Biochemist: This site on enamine deaminase RidA mixes alanine-rich helices with charged residues and a proline-bearing loop. How does a nanobody cover such small nonpolar side chains while satisfying the charges around them? Here are the sequences, numbered sequentially rather than by an antibody scheme.

Target: MTTRSRSSGSAVADSSRRNHSSASPFESIYGYSRAVRVGSRIDVAGCAPIEPDGTSTPGDAGAQAARCIAIIGEALEALGGSFADVVRTRMYITDAADADLVGLAHGAAFKNIRPASTMLVVPALIRPEWKVEIEAEAIIEK

Starting nanobody: DVQLQASGGGSVQAGGSLRLSCVASQNKNPRYIDGWYRQVPGSQRERVALILFDTPMYAGSVEGRFTISRDNAKNSIYLQMNNLKPEDSAVYYCRADRKSAYWGQGTQVTVSS

Backbone model:
Amino acid sequence: MTTRSRSSGSAVADSSRRNHSSASPFESIYGYSRAVRVGSRIDVAGCAPIEPDGTSTPGDAGAQAARCIAIIGEALEALGGSFADVVRTRMYITDAADADLVGLAHGAAFKNIRPASTMLVVPALIRPEWKVEIEAEAIIEK
Amino acid sequence: DVQLQASGGGSVQAGGSLRLSCVASQNKNPRYIDGWYRQVPGSQRERVALILFDTPMYAGSVEGRFTISRDNAKNSIYLQMNNLKPEDSAVYYCRADRKSAYWGQGTQVTVSS
């Protein structure tokens, strides 16, 4: 339950704001959340390929993309959503040669959901070993 | 924390088969990544096969020869390796969901020509 954005006394306000936190200490310092739900909408922050112990996911961009997507799934579940609710993904890669591997990982998770998707090549991600970062938006329908 | 330990490795001649196994965590929700990596000395660990939820993803070099599977009743993941080649020789590591950060020693596969 979130207390921060709850509308009081409104007959229309079934929307509520729920911030979901990962274990990162930087969320409070830099002012961000793993994901935020407002009413039926969930926004999942960019997920980097990070293992539970904080190390970077080993392997190719396909393996890293799969990890990013798993983190997205965990965040959705924490806020009452699922992959079936995803309407938008954005994928940021550091090497155009990795586009097919990342696309296949995305397809493994989303082939029956087919969200609107963007893939862009960027100069770098924050850690040099990160080949991909993925964010997502979801809308939970009644 | 318990390290993931792959088993079932060994020596085999080219063209042979081996079946690797590993105990995986039983996570009810969400369905996670299970899979296999391999490493030769002096190289980085490479993906061999992953199951992302229920969809397998194979490295191009093993597609058609290797099959990844999962048995949730036994909390196990498997890698059936057929038509093995000398270039498949490596230490094989399993990845099970939240336990991939604890790789263990892996299991050696050696394919002689």
């Amino acid at each position: 339950m979130t207390t921060r954005s709850r509308s009081s006394g409104s007959a229309v306000a079934d929307s509520s704001r729920r911030n979901h936190s990962s274990a990162s200490p930087f969320e409070s310092i830099y002012g961000y959340s793993r994901a935020v739900r407002v009413g039926s909408r969930i926004d999942v922050a960019g997920c980097a390929p990070i293992e539970p112990d904080g190390t970077s996911t080993p392997g190719d961009a396909g393996a890293q993309a799969a990890r990013c997507i798993a983190i997205i799934g965990e965040a959705l579940e924490a806020l009452g959503g699922s992959f079936a609710d995803v309407v938008r993904t954005r994928m940021y890669i550091t090497d155009a040669a990795d586009a097919d591997l990342v696309g296949l990982a995305h397809g493994a998770a989303f082939k029956n959901i087919r969200p609107a998707s963007t893939m862009l090549v960027v100069p770098a991600l924050i850690r040099p070993e990160w080949k991909v970062e993925i964010e997502a938006e979801a809308i939970i329908e009644k | 924390d318990v390290q993931l330990q792959a088993s079932g490795g060994g020596s085999v001649q080219a063209g042979g088969s081996l079946r690797l196994s590993c105990v995986a965590s039983q996570n009810k929700n969400p369905r996670y990544i299970d899979g296999w990596y391999r490493q030769v000395p002096g190289s980085q660990r490479e993906r061999v096969a992953l199951i992302l939820f229920d969809t397998p993803m194979y490295a191009g070099s093993v597609e058609g020869r290797f099959t990844i599977s999962r048995d949730n009743a036994k909390n196990s993941i498997y890698l059936q390796m057929n038509n093995l080649k000398p270039e498949d020789s490596a230490v094989y590591y399993c990845r099970a969901d939240r336990k991939s950060a604890y790789w263990g020693q892996g299991t050696q596969v050696t394919v002689s020509s």

Structural biologist: Every structure and outcome here is a prediction, with no measured affinity behind it. Each mutant is compared with the parent sequence, meaning the best design so far.

Biochemist: Take L50M with T55G, in the nanobody's CDR2. L50 rests on target A63, and T55 on target A108.

Structural biologist: Computed binding goes down sharply, and no reliable complex emerges. Both edits add flexibility and glycine removes a contacting side chain, but either could be responsible.

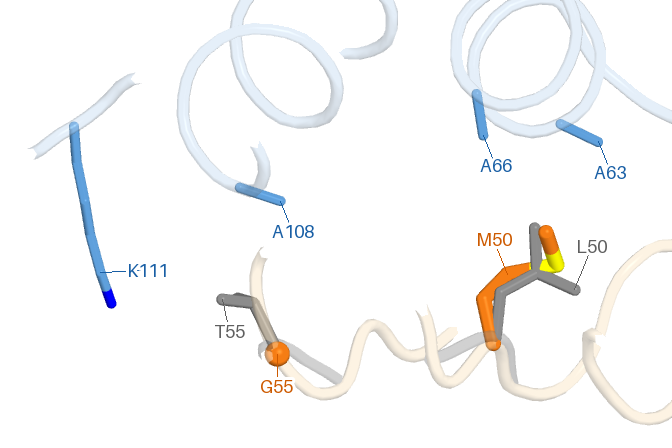
L50M and T55G near target A63 and A108, with old side chains gray, new ones orange and target residues blue. Throughout, dashed lines are the polar contacts of just the one model drawn; the text counts only contacts that most of the models share.

Biochemist: What about K99S with A101V, in CDR3? K99 has no consistent partner, while A101 meets target P52.

Structural biologist: The pair is predicted to be helpful and joins the parent sequence. S99 grazes target E74, and V101 stays against the proline. Valine may cover that ring better, though the credit can't be divided.

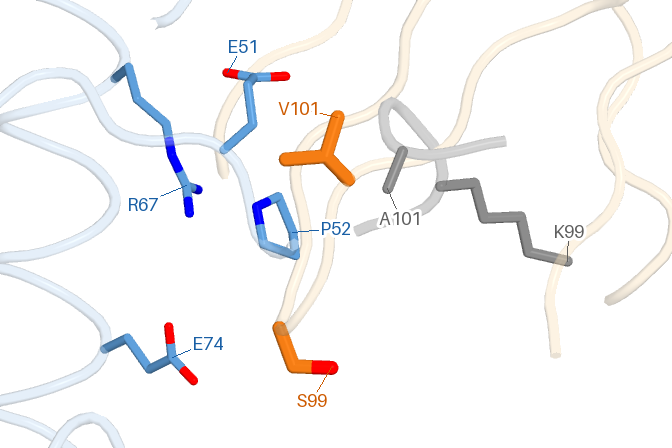
K99S and A101V with target E51, P52, R67 and E74.

Biochemist: And T55L? In this parent sequence, T55 touches target A108 and hydrogen-bonds to target K111.

Structural biologist: It underperforms in silico. Leucine keeps the alanine contact but has no hydroxyl for the lysine, which probably explains the loss.

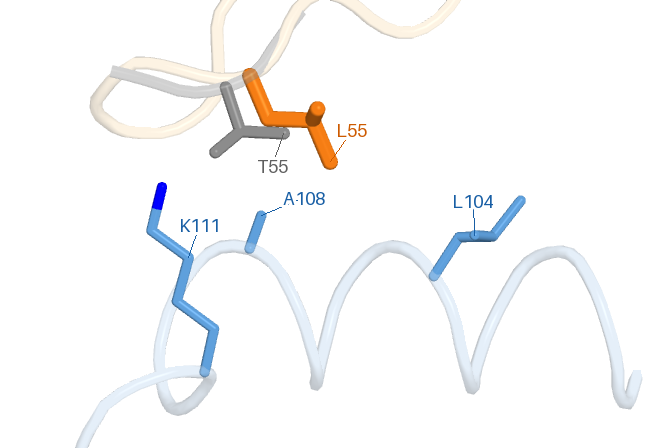
T55L with target L104, A108 and K111.

Biochemist: Consider Y32Q with D97M. In CDR1, Y32 lies over target A70 and G73, hydrogen-bonding to the G73 backbone and to E77. In CDR3, D97 forms a salt bridge with target R67.

Structural biologist: Together they are predicted to be very harmful, leaving the binder's placement uncertain. An aromatic ring and a charge pair vanish at once, so either loss might matter.

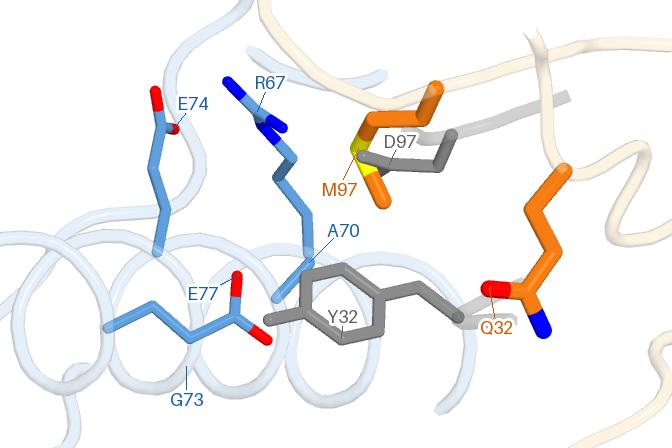
Y32Q and D97M with target R67, A70, G73, E74 and E77.

Biochemist: How about F53L with R95P? CDR2's F53 sits against target I69, F83 and A109. CDR3's R95 pairs with target E51, though it also lies near the positive R67.

Structural biologist: Computed binding falls steeply, with no dependable structure. Proline removes the salt bridge and constrains the backbone, while leucine shrinks a hydrophobic contact. This mutant can't separate those effects.

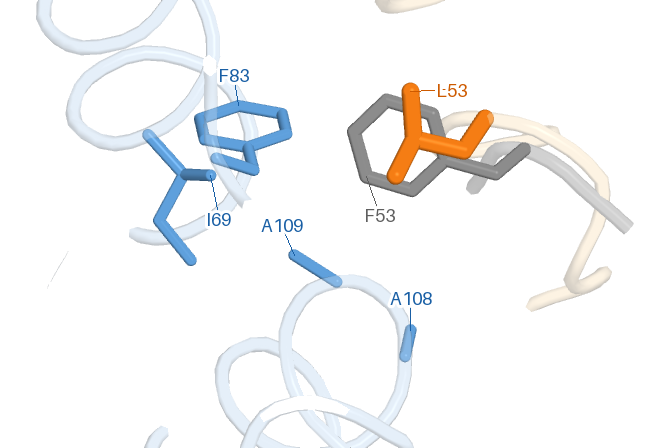
F53L with target I69, F83, A108 and A109.

Biochemist: Suppose T55L comes with S99N. T55 has its contacts with target A108 and K111, and S99 just brushes target E74.

Structural biologist: That mutant underperforms in silico. L55 again touches A108 without the hydrogen bond, and N99 only skims target E74 and E77. Since T55L is unfavorable alone, it may account for the result.

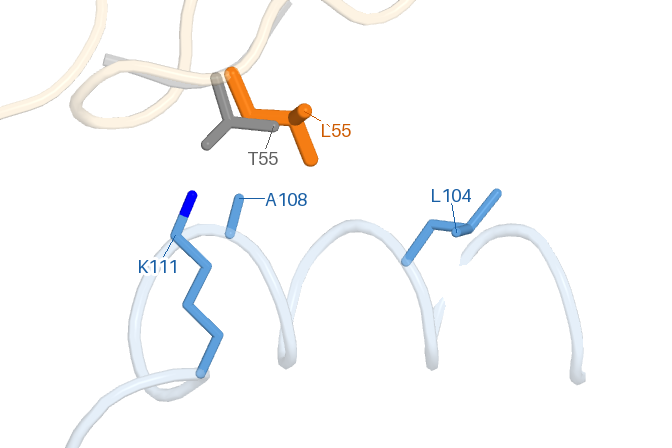
T55L with target L104, A108 and K111.

Biochemist: What does Y32H do alone? The tyrosine covers target A70 and G73 and hydrogen-bonds to the G73 backbone and E77.

Structural biologist: It is predicted to be severely harmful, and the complex can't be placed with confidence. Histidine is aromatic, but its smaller ring probably can't reproduce tyrosine's coverage and reach.

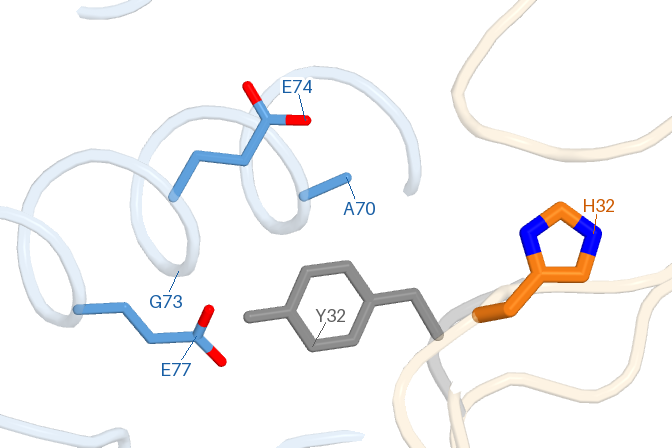
Y32H with target A70, G73, E74 and E77.

Biochemist: And V101L, where the valine leans on target P52?

Structural biologist: Computed binding goes down. L101 reaches target D53 as well as P52, while binder Y32 gains target E74 and binder I33 gains target R67 and A70. The added contacts don't explain a decline, although a greasy group beside aspartate could be costly.

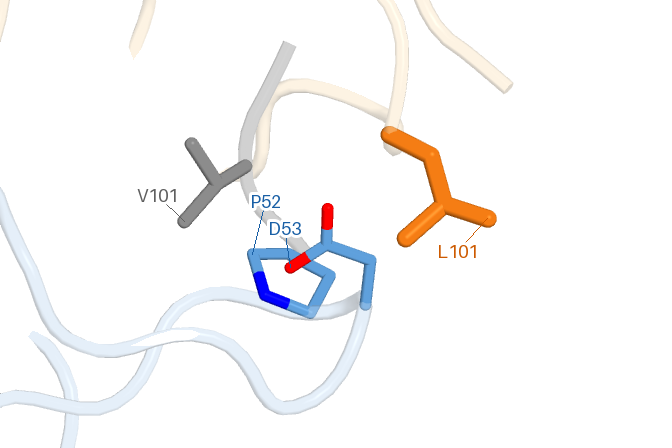
V101L with target P52 and D53.

Biochemist: What of S99D, given the serine's faint contact with target E74?

Structural biologist: It is predicted to be harmless but no help, so serine stays. Aspartate finds no lasting partner, which suggests this position contributes little directly.

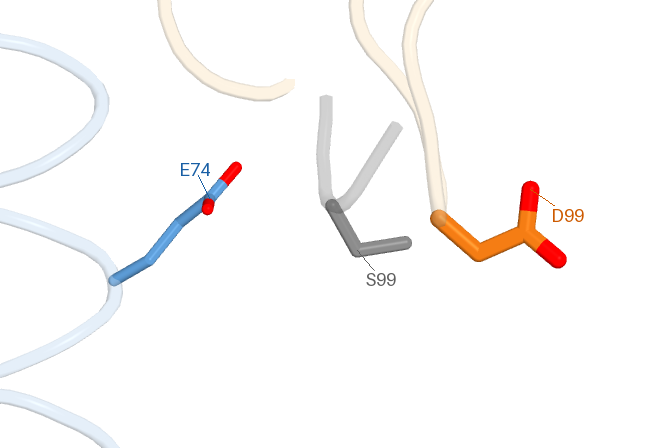
S99D with target E74.

Biochemist: Now Y32E, replacing the ring over target A70 and G73 and its hydrogen bonds to G73 and E77.

Structural biologist: It underperforms badly in silico, giving no trustworthy arrangement. Glutamate could repel target E74 and E77, but histidine fares poorly too, so losing the tyrosine itself is the likelier common cause.

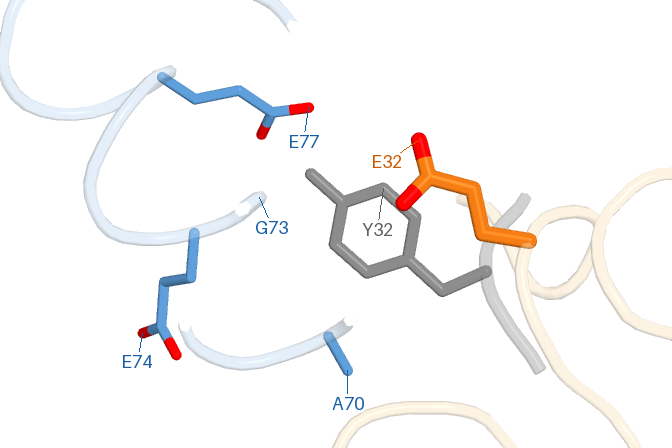
Y32E with target A70, G73, E74 and E77.

Biochemist: Take L52H with M57F, in CDR2. L52 touches target A66, A105 and A108, and M57 touches target L101, L104 and A105.

Structural biologist: Computed binding drops a long way, and the docking becomes uncertain. Histidine brings polarity to a nonpolar patch, and phenylalanine replaces a pliable chain with a rigid ring. Either might spoil the fit.

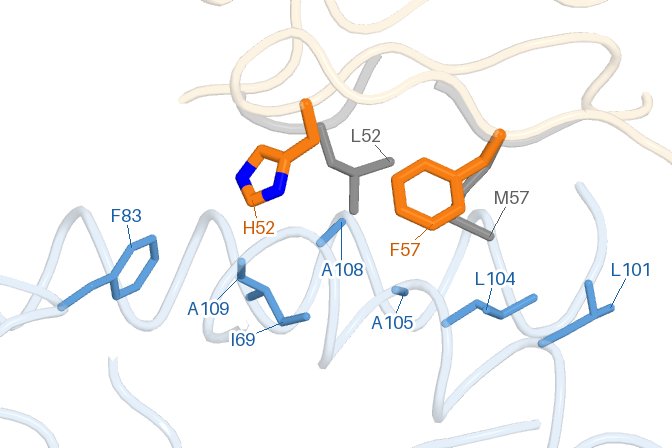
L52H and M57F with target I69, F83, L101, L104, A105 and A108.

Biochemist: What happens with D97G, at the salt bridge to target R67?

Structural biologist: This edit is predicted to be highly harmful, with no convincing complex. Glycine, like the earlier methionine, can't pair with arginine, so the charge probably matters. Extra loop flexibility may also contribute.

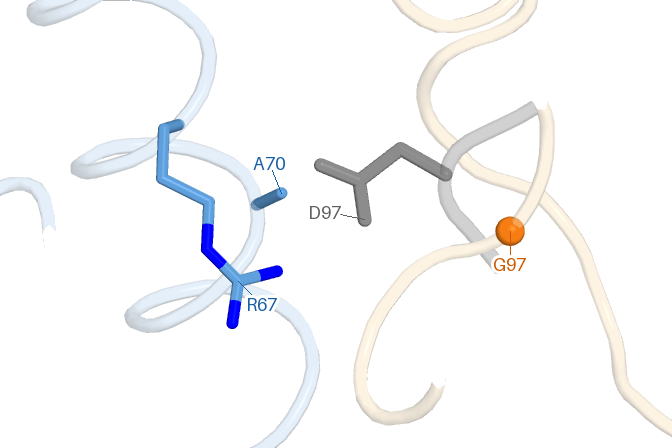
D97G with target R67 and A70.

Biochemist: And F53L by itself? The phenylalanine contacts target I69, F83 and A109.

Structural biologist: It outperforms the parent sequence in silico and is carried forward. L53 keeps F83 and A109, while binder L52 takes over I69. Binder Y32 and I33 gain target E74 and A70, respectively. The smaller side chain may let its neighbors settle closer. This also points to R95P as the trouble in the earlier pair.

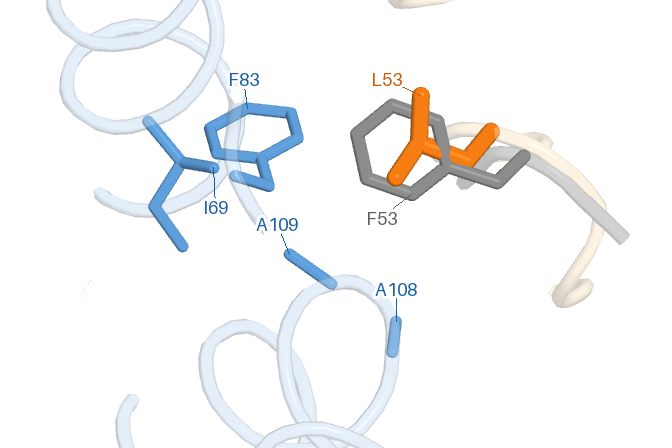
F53L with target I69, F83, A108 and A109.

Biochemist: How about L50F with L52I? L50 meets target A63, and L52 now spans target A66, I69, A105 and A108.

Structural biologist: Computed binding goes down heavily, and no reliable placement remains. Both replacements are hydrophobic, so shape is a plausible cause, whether the bulky ring or isoleucine's branching next to the backbone.

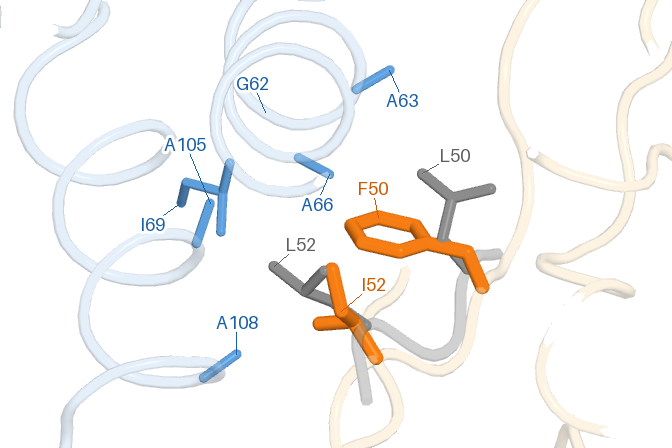
L50F and L52I with target G62, A63, A66, I69, A105 and A108.

Biochemist: Consider P30R in CDR1, where the proline makes no persistent target contact.

Structural biologist: That is predicted to be helpful, and it enters the parent sequence. R30 only grazes target E77, and binder R98 loses its salt bridge to that glutamate, so contacts don't readily explain the gain. Positive charge near an acidic patch, or a freer backbone, might contribute.

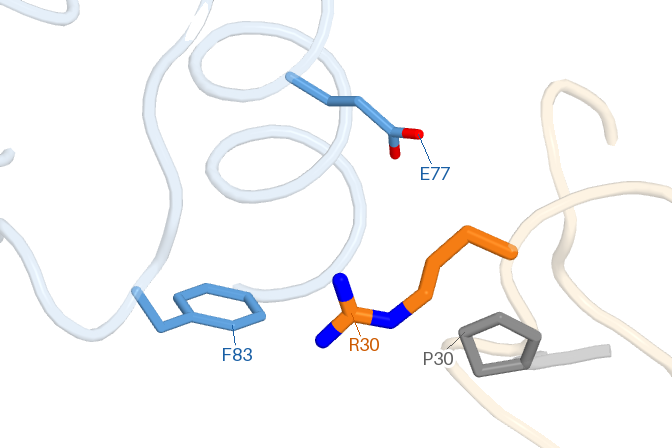
P30R with target E77 and F83.

Biochemist: What about I33V with S100N? CDR1's I33 rests on target A66 and A70, and CDR3's S100 lightly touches target P52.

Structural biologist: The mutant underperforms in silico. N100 sits more fully against P52, but V33 loses A70, and binder L50 loses target A66. Thinner coverage of the helix may be the cost, though neither edit is isolated.

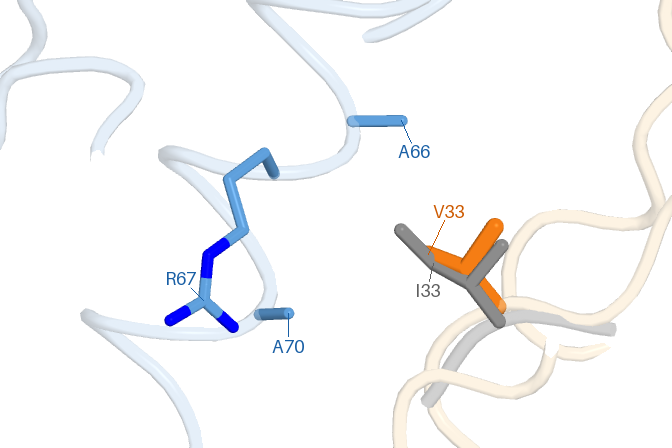
I33V with target A66, R67 and A70.

Biochemist: Which design comes out best overall?

Structural biologist: The one carrying P30R, F53L, K99S and A101V. It far outperforms the starting nanobody in silico, with a confidently predicted interface.

Final nanobody: DVQLQASGGGSVQAGGSLRLSCVASQNKNRRYIDGWYRQVPGSQRERVALILLDTPMYAGSVEGRFTISRDNAKNSIYLQMNNLKPEDSAVYYCRADRSSVYWGQGTQVTVSS

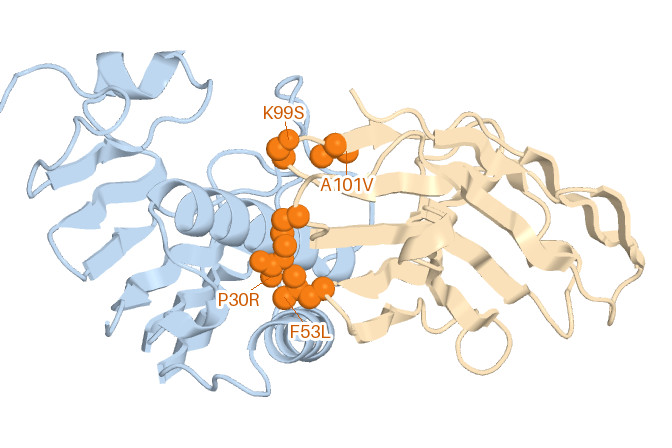
The whole final complex, with the target pale blue, the binder pale orange and side chains that differ from the start as orange spheres.

Biochemist: So what does this target want from a binder?

Structural biologist: The predictions favor an aliphatic core over the target's helices, made of binder I33, L50, L52, L53 and M57, with leucine preferred to phenylalanine at 53. Around it, they favor tyrosine at 32 for coverage and hydrogen bonds, aspartate at 97 facing target R67, and arginine at 95 facing target E51. Threonine suits 55, valine suits 101 beside target P52, and arginine beats proline at 30, while 99 looks tolerant.

Framework residues also contribute, although no edit probes them: binder Y37 and W103 meet target P58, and binder R47 pairs with target D60.

The predictions argue against replacing Y32, removing D97's charge, putting proline at 95, or using leucine at 55 or 101. Paired edits also suggest caution about reshaping the rest of the core, since added hydrophobicity or extra contacts need not improve computed binding.